# Designing a minibinder for a Gluconobacter DUF2171 domain-containing protein

Target sequence: MSDLTNIKKGSEIIGADGVHIGYVAKIEKHRIQISQDDLKASPRRYISVGLIADIENGTVRLSANADVAITLED

Starting binder: HEEEPLTEEEIEREIERIIRRLRRRNIENPELLEEFLRDLVRLAREYRNGEGGMSEREFERRIEQLRRDFERNANPKQKAFAEVFIHLAKRLAQ

Co-folded model of the target and the binder:
């Protein structure tokens, strides 16, 4: 579950509760950059790779419900 | 290099980032969450380093004790962080 080499740009990110958070815009060593689904989405949203619980069918599931994960965004 | 364990300095930096986020999001009494997270990380380091010969069963028991201590003083919004903090600690312990 800690093998992050399978994360691809454009993958959907969901919370532990299945709620949509955003999409992978960029993959960095310790964090992933999140974009929203529109053109005004900030490229400065990041979340720690430590919050990733699983990668399912190209979807990134976090260990936190979406509202908690958003609170922990960098 | 994404598969390498985090250094002690990187772990501390991650903790500080999380705490800053909690304060910026106006989470009530973030010191309670910080204490819980730091206790979890300390326990995970002890387990990963093999200190005291802690078994996986004992590690899980001590995680549960820390969670109970935290929840005794936590409101529902704070409690919502317990699983993610425990998940982070367990990842660190691997």
């Amino acid at each position: 579950m800690s093998d992050l080499t399978n994360i691809k740009k454009g993958s959907e990110i969901i919370g532990a509760d299945g709620v949509h958070i955003g999409y992978v815009a960029k993959i960095e060593k310790h964090r992933i950059q999140i974009s929203q689904d529109d053109l005004k989405a900030s490229p400065r949203r990041y979340i720690s790779v430590g919050l990733i619980a699983d990668i399912e069918n190209g979807t990134v599931r976090l260990s936190a419900n979406a509202d908690v994960a958003i609170t922990l965004e960098d | 290099h994404e598969e390498e364990p985090l250094t002690e300095e990187e772990i501390e930096r991650e903790i500080e980032r999380i705490i800053r986020r909690l304060r910026r999001r106006n989470i009530e009494n973030p010191e309670l969450l910080e204490e819980f997270l730091r206790d979890l990380v300390r326990l995970a380091r002890e387990y990963r380093n093999g200190e005291g010969g802690m078994s996986e069963r004992e590690f899980e028991r001590r995680i549960e004790q820390l969670r109970r201590d935290f929840e005794r003083n936590a409101n529902p919004k704070q409690k919502a962080f317990a699983e993610v903090f425990i998940h982070l600690a367990k990842r660190l312990a691997q």

All structures and binding outcomes here are computer predictions, not measurements.

## L22F

The first candidate enlarges Leu22, in the binder's first helix, to phenylalanine. The starting design, which serves as the baseline, has no reliable modelled placement on the target, so Leu22 has no known partners.

As far as predicted binding goes, L22F is detrimental. The binder remains unplaced, leaving no contacts to explain why, and the change is dropped.

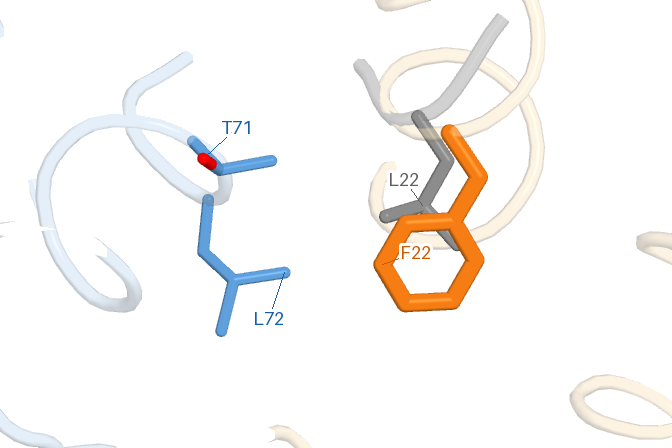
L22F near target Thr71 and Leu72, with the old side chain gray, the new one orange and target residues blue. The close-ups each come from a single predicted structure, whose polar contacts are dashed; the discussion ignores those that don't recur across predictions.

## L6N/E10K/L22G/V84I

This candidate alters binder Leu6 in the N-terminal loop, Glu10 and Leu22 in helix 1, and Val84 in helix 4. None has an assignable contact.

With these changes in the sequence, predicted affinity is lower, and the baseline stays. Docking is still uncertain. Glycine may loosen helix 1, but its effect cannot be separated from the rest.

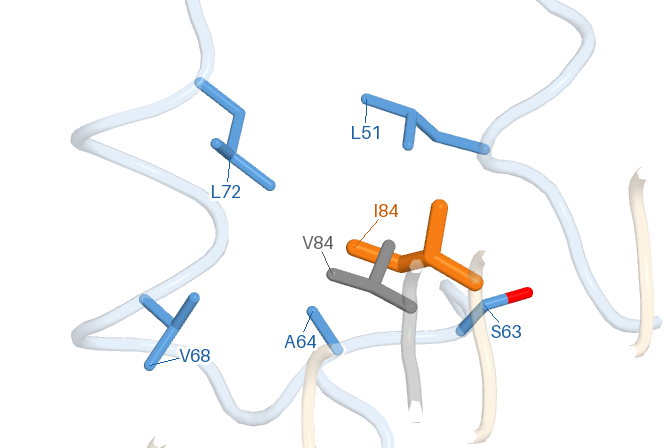
V84I with target Leu51, Ser63, Ala64, Val68 and Leu72.

## R17E/I18V/R21F/A80G

Binder helix 1 loses two arginines and has Ile18 shortened, while Ala80 in helix 4 becomes glycine. Their original contacts are likewise unknown.

The complex is expected to form less readily, and the set is discarded. No trustworthy interface emerges to show whether the altered charge or the added flexibility matters.

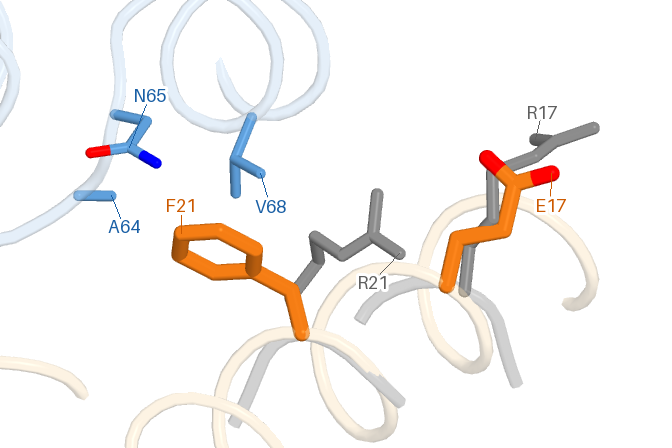
R21F and R17E with target Ala64, Asn65 and Val68, the old binder overlaid on the new pose.

## F81K

Phe81, a helix 4 residue of the still unplaced binder, becomes lysine.

What F81K does to modelled binding is weaken it, so phenylalanine stays. The binder again finds no definite site. Trading an aromatic ring for a charge plausibly removes useful hydrophobic surface.

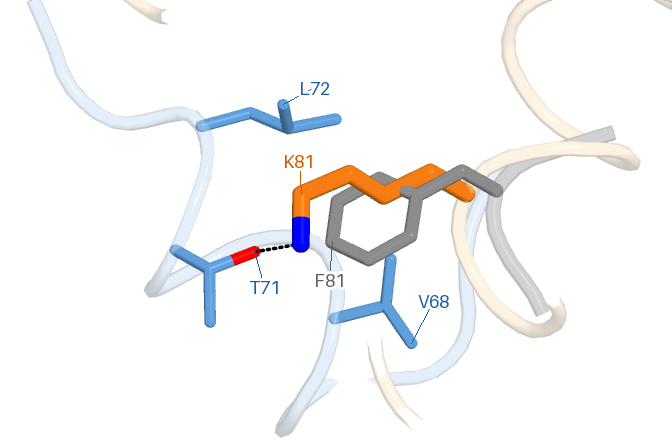
F81K with target Val68, Thr71 and Leu72.

## V84P

Binder Val84, also in helix 4 and without established partners, becomes proline.

The predicted binding verdict is an improvement, and V84P enters the baseline. The binder now has a credible placement, with Pro84 resting against Ser63 and Ala64 in a target loop. Proline usually disturbs helices, but here its compact ring, or a local bend it introduces, may let the surfaces meet.

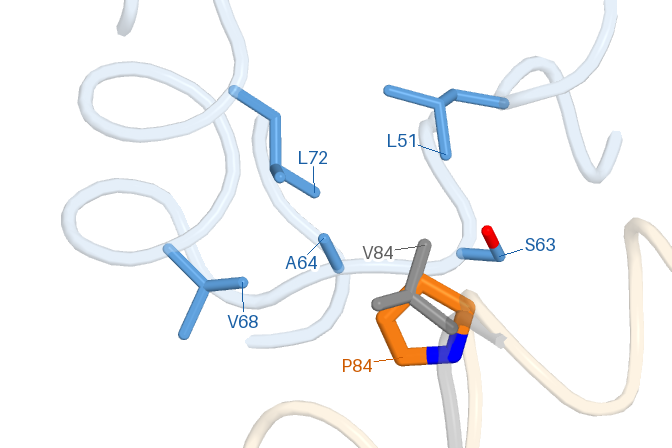
V84P with target Leu51, Ser63, Ala64, Val68 and Leu72.

## E14L/A80L/F85N

In the baseline, binder Glu14 grazes target His30 and Ser48, Ala80 brushes target Val68, and Phe85 lies against target Leu72. The first two become leucine and the third asparagine.

For predicted binding, the combination is strongly detrimental and is rejected. The placement is lost. A polar amide is a poor partner for leucine, making F85N a suspect, though either new leucine could also crowd the interface.

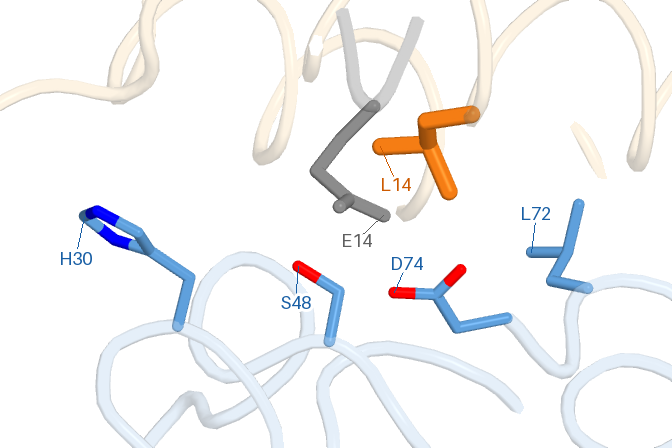
E14L with target His30, Ser48, Leu72 and Asp74.

## E3Q/R25Y/A80L/P84H

Binder Glu3, in the N-terminal loop, contacts target Leu4. Arg25, in helix 1, leans on target Thr71 and hydrogen-bonds to the backbone of Ile70 and Thr71. Ala80 and Pro84 sit by target Val68 and Ser63/Ala64, respectively.

Once all four are replaced, affinity is expected to be lower, so the baseline holds. The model no longer settles on an arrangement. Larger side chains at 80 and 84 may not fit, and tyrosine may not reproduce the arginine's hydrogen bonds.

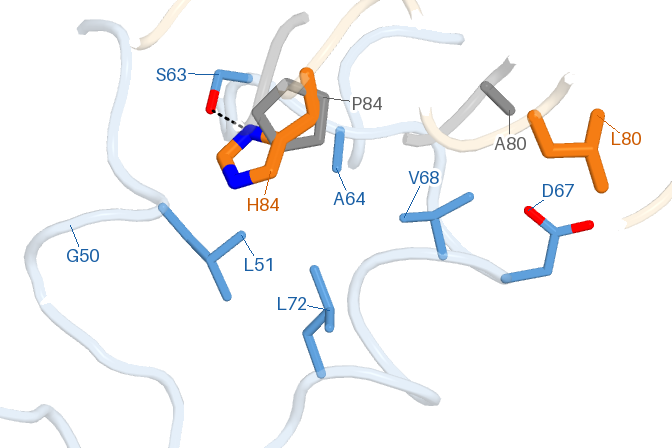
P84H and A80L with target Gly50, Leu51, Ser63, Ala64, Asp67, Val68 and Leu72.

## P84A

Binder Pro84, which touches target Ser63 and Ala64, becomes alanine.

With P84A, the modelled complex forms less readily, and proline is retained. Ala84 keeps the contact with Ala64 but loses Ser63. Alanine is the better helix former, so the result suggests that the shape of proline matters more here than a regular helix.

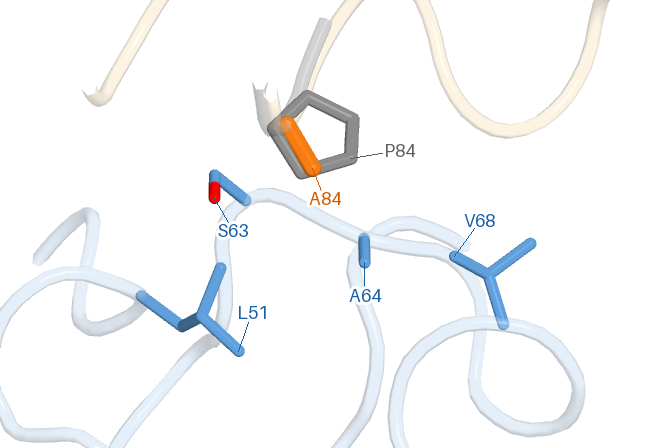
P84A with target Leu51, Ser63, Ala64 and Val68.

## E8P/I18V/R91Y

In binder helix 1, Glu8 makes no lasting contact and Ile18 just reaches target Leu72. In helix 4, Arg91 lies against target Met1 and Gly50 and hydrogen-bonds to the Val49 backbone.

These changes greatly strengthen predicted binding, and all three join the baseline. Tyr91 covers target Val49 and Gly50 and hydrogen-bonds to target His30. Target Gly50 also gains a backbone-to-backbone hydrogen bond with binder Leu88, while losing a bond to binder His87. Pro8 stays off the target, and Val18 still only skims Leu72.

Tyrosine seems the likeliest contributor, since a flat ring suits the exposed backbone at a glycine and its hydroxyl can reach a polar partner. No candidate tests it alone, however.

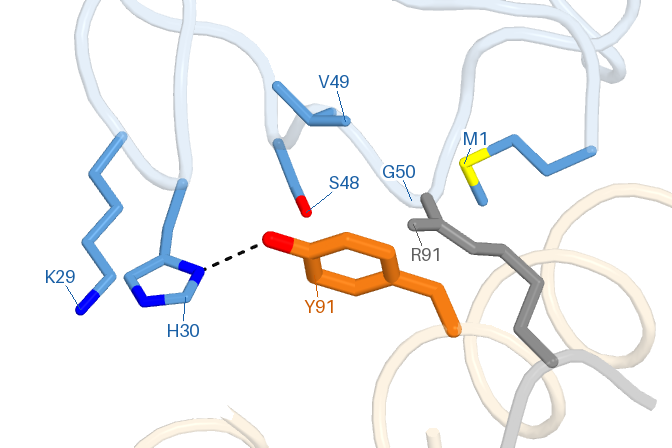
R91Y with target Met1, Lys29, His30, Ser48, Val49 and Gly50.

## E64R

This change reverses the charge of binder Glu64, a helix 3 residue with no persistent target contact.

The computed binding verdict is about steady, and E64R is not adopted. Arg64 also stays clear of the target, which probably explains the tolerance. Elsewhere, binder Glu3 meets target Lys29, and binder Arg17 is no longer close to the like-charged target Arg31, with no evident net benefit.

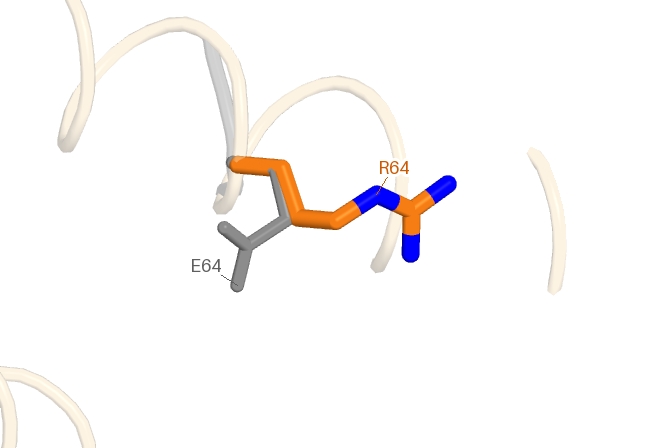
E64R, with no target residue close enough to draw.

## P5G/V18I/L66I/P84A

Binder Pro5, in the N-terminal loop, and Leu66, in helix 3, have no regular partners on the target. Val18, which grazes target Leu72, returns to isoleucine, and Pro84 beside target Ser63 and Ala64 again becomes alanine.

In terms of predicted binding, this set is highly detrimental and is dropped. Ala84 makes only faint contact with target Leu51, Ser63, Ala64 and Leu72, and binder Ile27 leaves target Thr71. Gly5 brushes target Lys29 and His30, and binder Glu3 gains a backbone hydrogen bond to Lys29. Because P84A is unfavorable alone, it probably accounts for part of the loss.

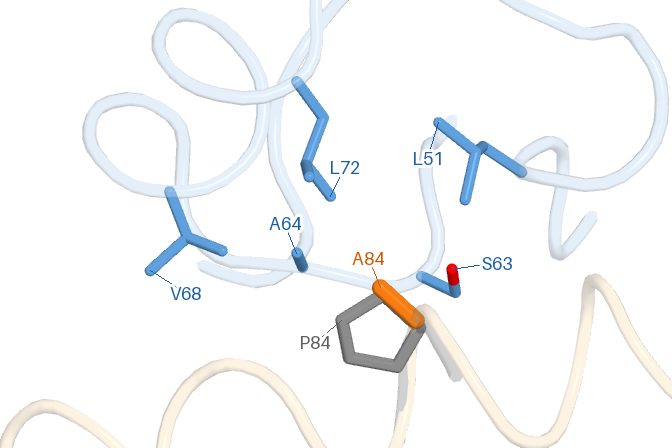
P84A with target Leu51, Ser63, Ala64, Val68 and Leu72.

## I27L/A80W/L88N

Binder Ile27, in the loop after helix 1, rests on target Thr71, and Ala80 lightly touches target Val68. Leu88 sits against target Gly50, their backbones hydrogen-bonded.

With these three replaced, expected affinity is much lower, and none is kept. The binder loses its defined position. Tryptophan may be too bulky at 80, and asparagine, although it has the same backbone groups, offers less nonpolar cover for Gly50.

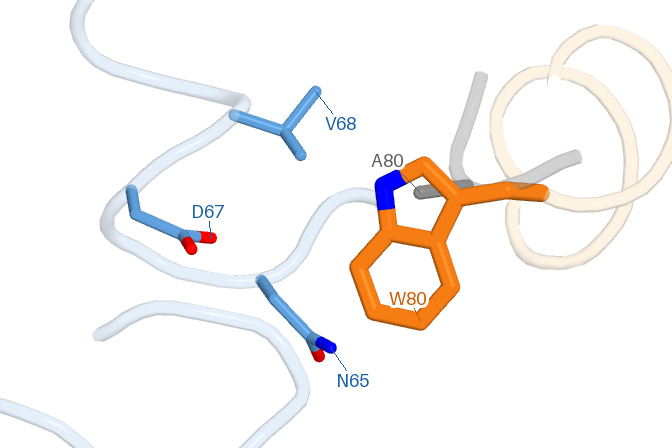
A80W with target Asn65, Asp67 and Val68.

## L22G/E83Q/P84G/Y91F

Binder Leu22 and Glu83 have marginal contacts with target Leu72 and Ser63, respectively. Pro84 meets target Ser63 and Ala64, and Tyr91 spans target Val49 and Gly50 while bonding to His30.

This candidate's complex is predicted to form far less readily, leaving the baseline in place. No dependable docking remains. Phenylalanine lacks tyrosine's hydrogen-bonding hydroxyl, and two glycines could loosen both interface helices, but their shares are unresolved.

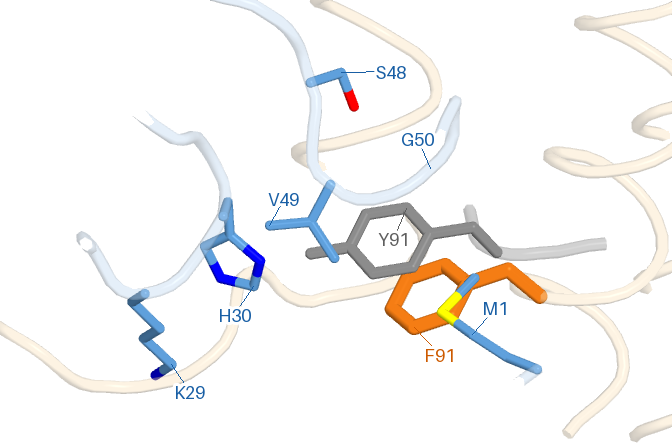
Y91F with target Met1, Lys29, His30, Ser48, Val49 and Gly50, the candidate overlaid on the earlier design's pose.

## R25E/P84R/Y91I

Three contacting binder residues change: Arg25 at target Thr71, Pro84 at target Ser63 and Ala64, and Tyr91 at target His30, Val49 and Gly50.

The effect on computed binding is to weaken it sharply, and the set is rejected. The placement becomes unreliable. Glutamate brings negative charge toward an acidic stretch of the target, arginine is long for the proline's site, and isoleucine has neither ring nor hydroxyl. Any of these could contribute.

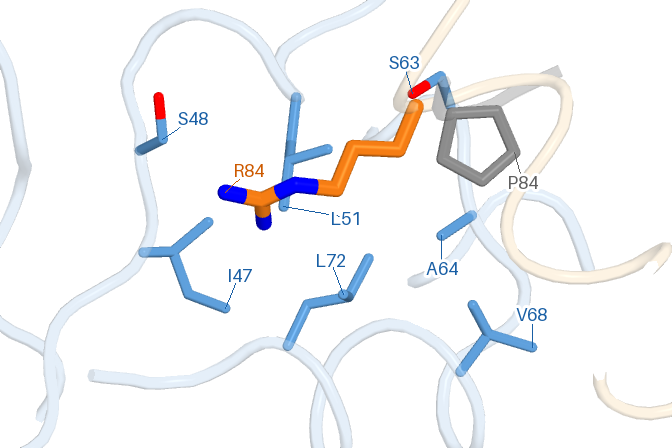
P84R with target Ile47, Ser48, Leu51, Ser63, Ala64, Val68 and Leu72, the candidate overlaid on the earlier design's pose.

## R25K/A80G/F81N/E83Q

Binder Phe81 nestles against Val68, Thr71 and Leu72 on a target helix. Arg25 also contacts Thr71, while Ala80 and Glu83 skim target Val68 and Ser63, respectively.

The modelled binding verdict is much worse, so nothing carries forward. The binder stays docked, but Asn81 only grazes Val68 and Leu72, and Lys25 only brushes target Ile70 and Thr71. Gly80 and Gln83 keep their light contacts. Losing the ring from a largely hydrophobic patch is the likeliest cause, consistent with F81K, though it is not isolated here.

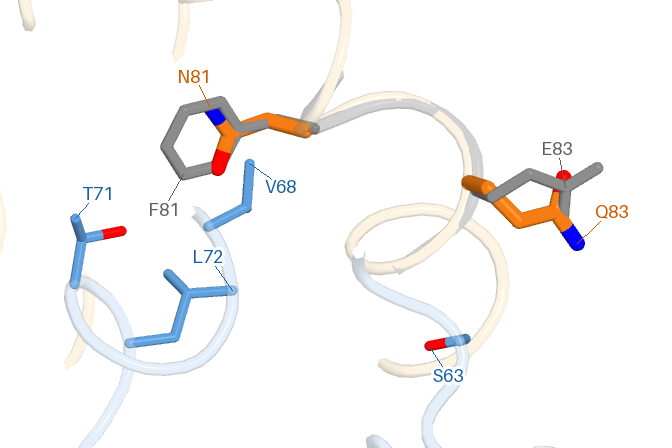
F81N and E83Q with target Ser63, Val68, Thr71 and Leu72.

## L6I/R17Q/E83K/L88F

Binder Leu6 lies against target His30. Arg17 forms a salt bridge with target Asp74 but also sits near target Arg31. Glu83 just reaches target Ser63, and Leu88 contacts and hydrogen-bonds to target Gly50.

As far as expected binding goes, these changes are severely detrimental and are discarded. The model cannot place the binder with confidence. Glutamine relieves a possible repulsion but forfeits the salt bridge, and a ring at 88 may push the paired backbones apart.

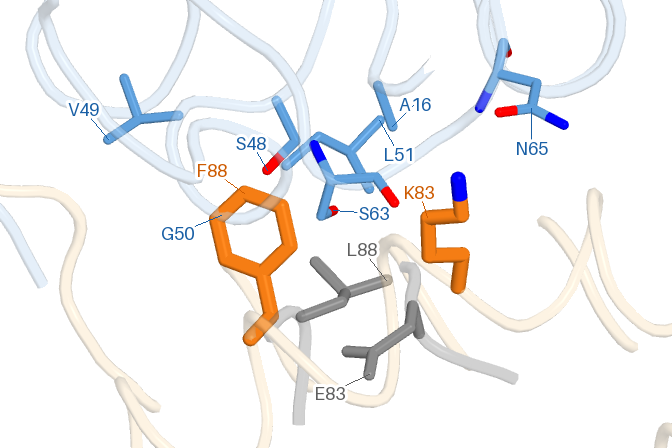
L88F and E83K with target Ala16, Ser48, Val49, Gly50, Leu51, Ser63 and Asn65, the candidate overlaid on the earlier design's pose.

## L6F/I19V/R25K/Q65R

Binder Leu6 touches target His30, and Arg25 touches target Thr71. Ile19 in helix 1 and Gln65 in helix 3 have no sustained target contacts.

Once these changes are in, predicted affinity is higher, and all four enter the baseline. Phe6 and Lys25 keep the same partners, while Val19 and Arg65 stay off the target, so the contacts do not explain the gain. An aromatic ring may simply suit histidine better. The presence of R25K suggests it was not the main problem in the set containing F81N.

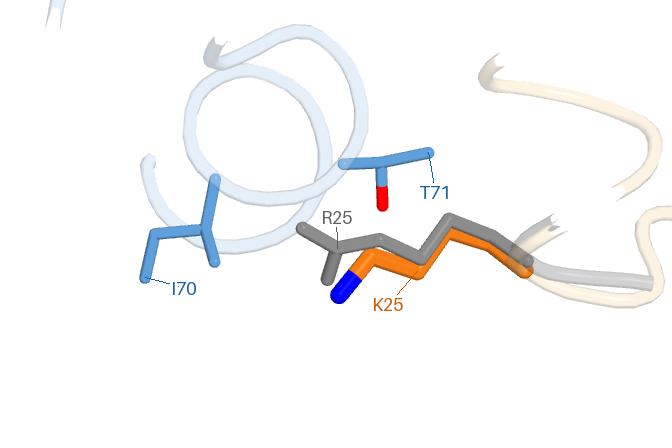
R25K with target Ile70 and Thr71.

## E46A

Binder Glu46, in helix 2, has no stable contact with the target and becomes alanine.

If the binder undergoes E46A, its complex is predicted to form far less readily, so glutamate stays. The docked arrangement is no longer reliable. Target contacts offer no explanation, though Glu46 may support the binder's own fold.

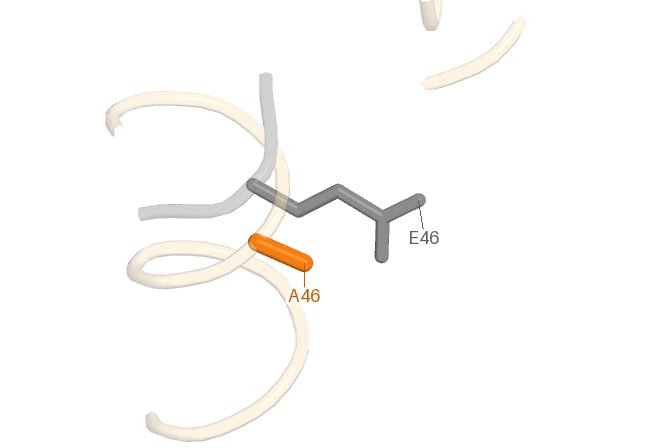
E46A overlaid on the earlier design's pose, with no target residue close enough to draw.

## What the target wants from a binder

The best design carries L6F/E8P/I18V/I19V/R25K/Q65R/V84P/R91Y. It has a confidently modelled interface and far better predicted binding than the start.

Final binder: HEEEPFTPEEIEREIERVVRRLRRKNIENPELLEEFLRDLVRLAREYRNGEGGMSEREFERRIERLRRDFERNANPKQKAFAEPFIHLAKYLAQ

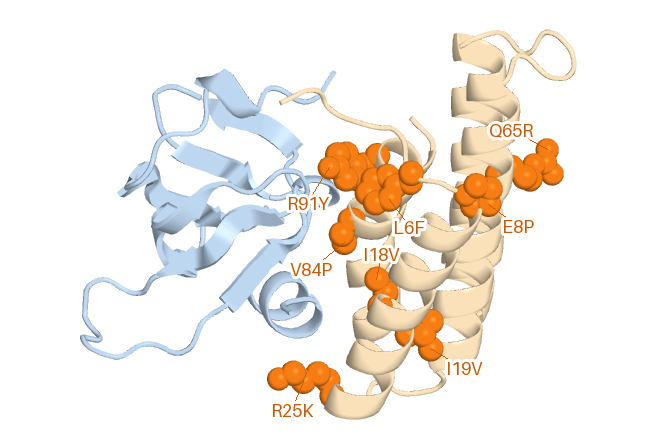
The final complex, with the target pale blue, the binder pale orange and side chains that differ from the start shown as orange spheres.

The predictions favor an interface centered on binder helix 4. Hydrophobic rings at Phe81 and Phe85 cover the target's Val68/Thr71/Leu72 patch, compact Pro84 fits against target Ser63 and Ala64, and His87 meets target Ala53 and Ser63. Leu88 brings its backbone up to target Gly50, while Tyr91 supplies a ring for target Val49 and Gly50 and a hydrogen bond to His30. Of the adopted changes, only proline at 84 is supported by single-change comparisons.

Around this core, the favored design matches charges. Binder Arg17 pairs with target Asp74, Arg21 lies along target Glu73 and Asp74 and bonds to the Glu73 backbone, and Glu4 pairs with target Lys29. Binder Phe6 adds a ring at target His30, and Lys25 and Ile27 both rest on target Thr71.

The predictions argue against replacing binder Pro84, putting lysine or asparagine at 81, or trimming Glu46 to alanine, despite its lack of target contacts. More tentatively, since these appear only in combinations, they disfavor bulk at 80, a polar residue at 85, glycines in the interface helices, and the loss of Arg17, Leu88 or Tyr91.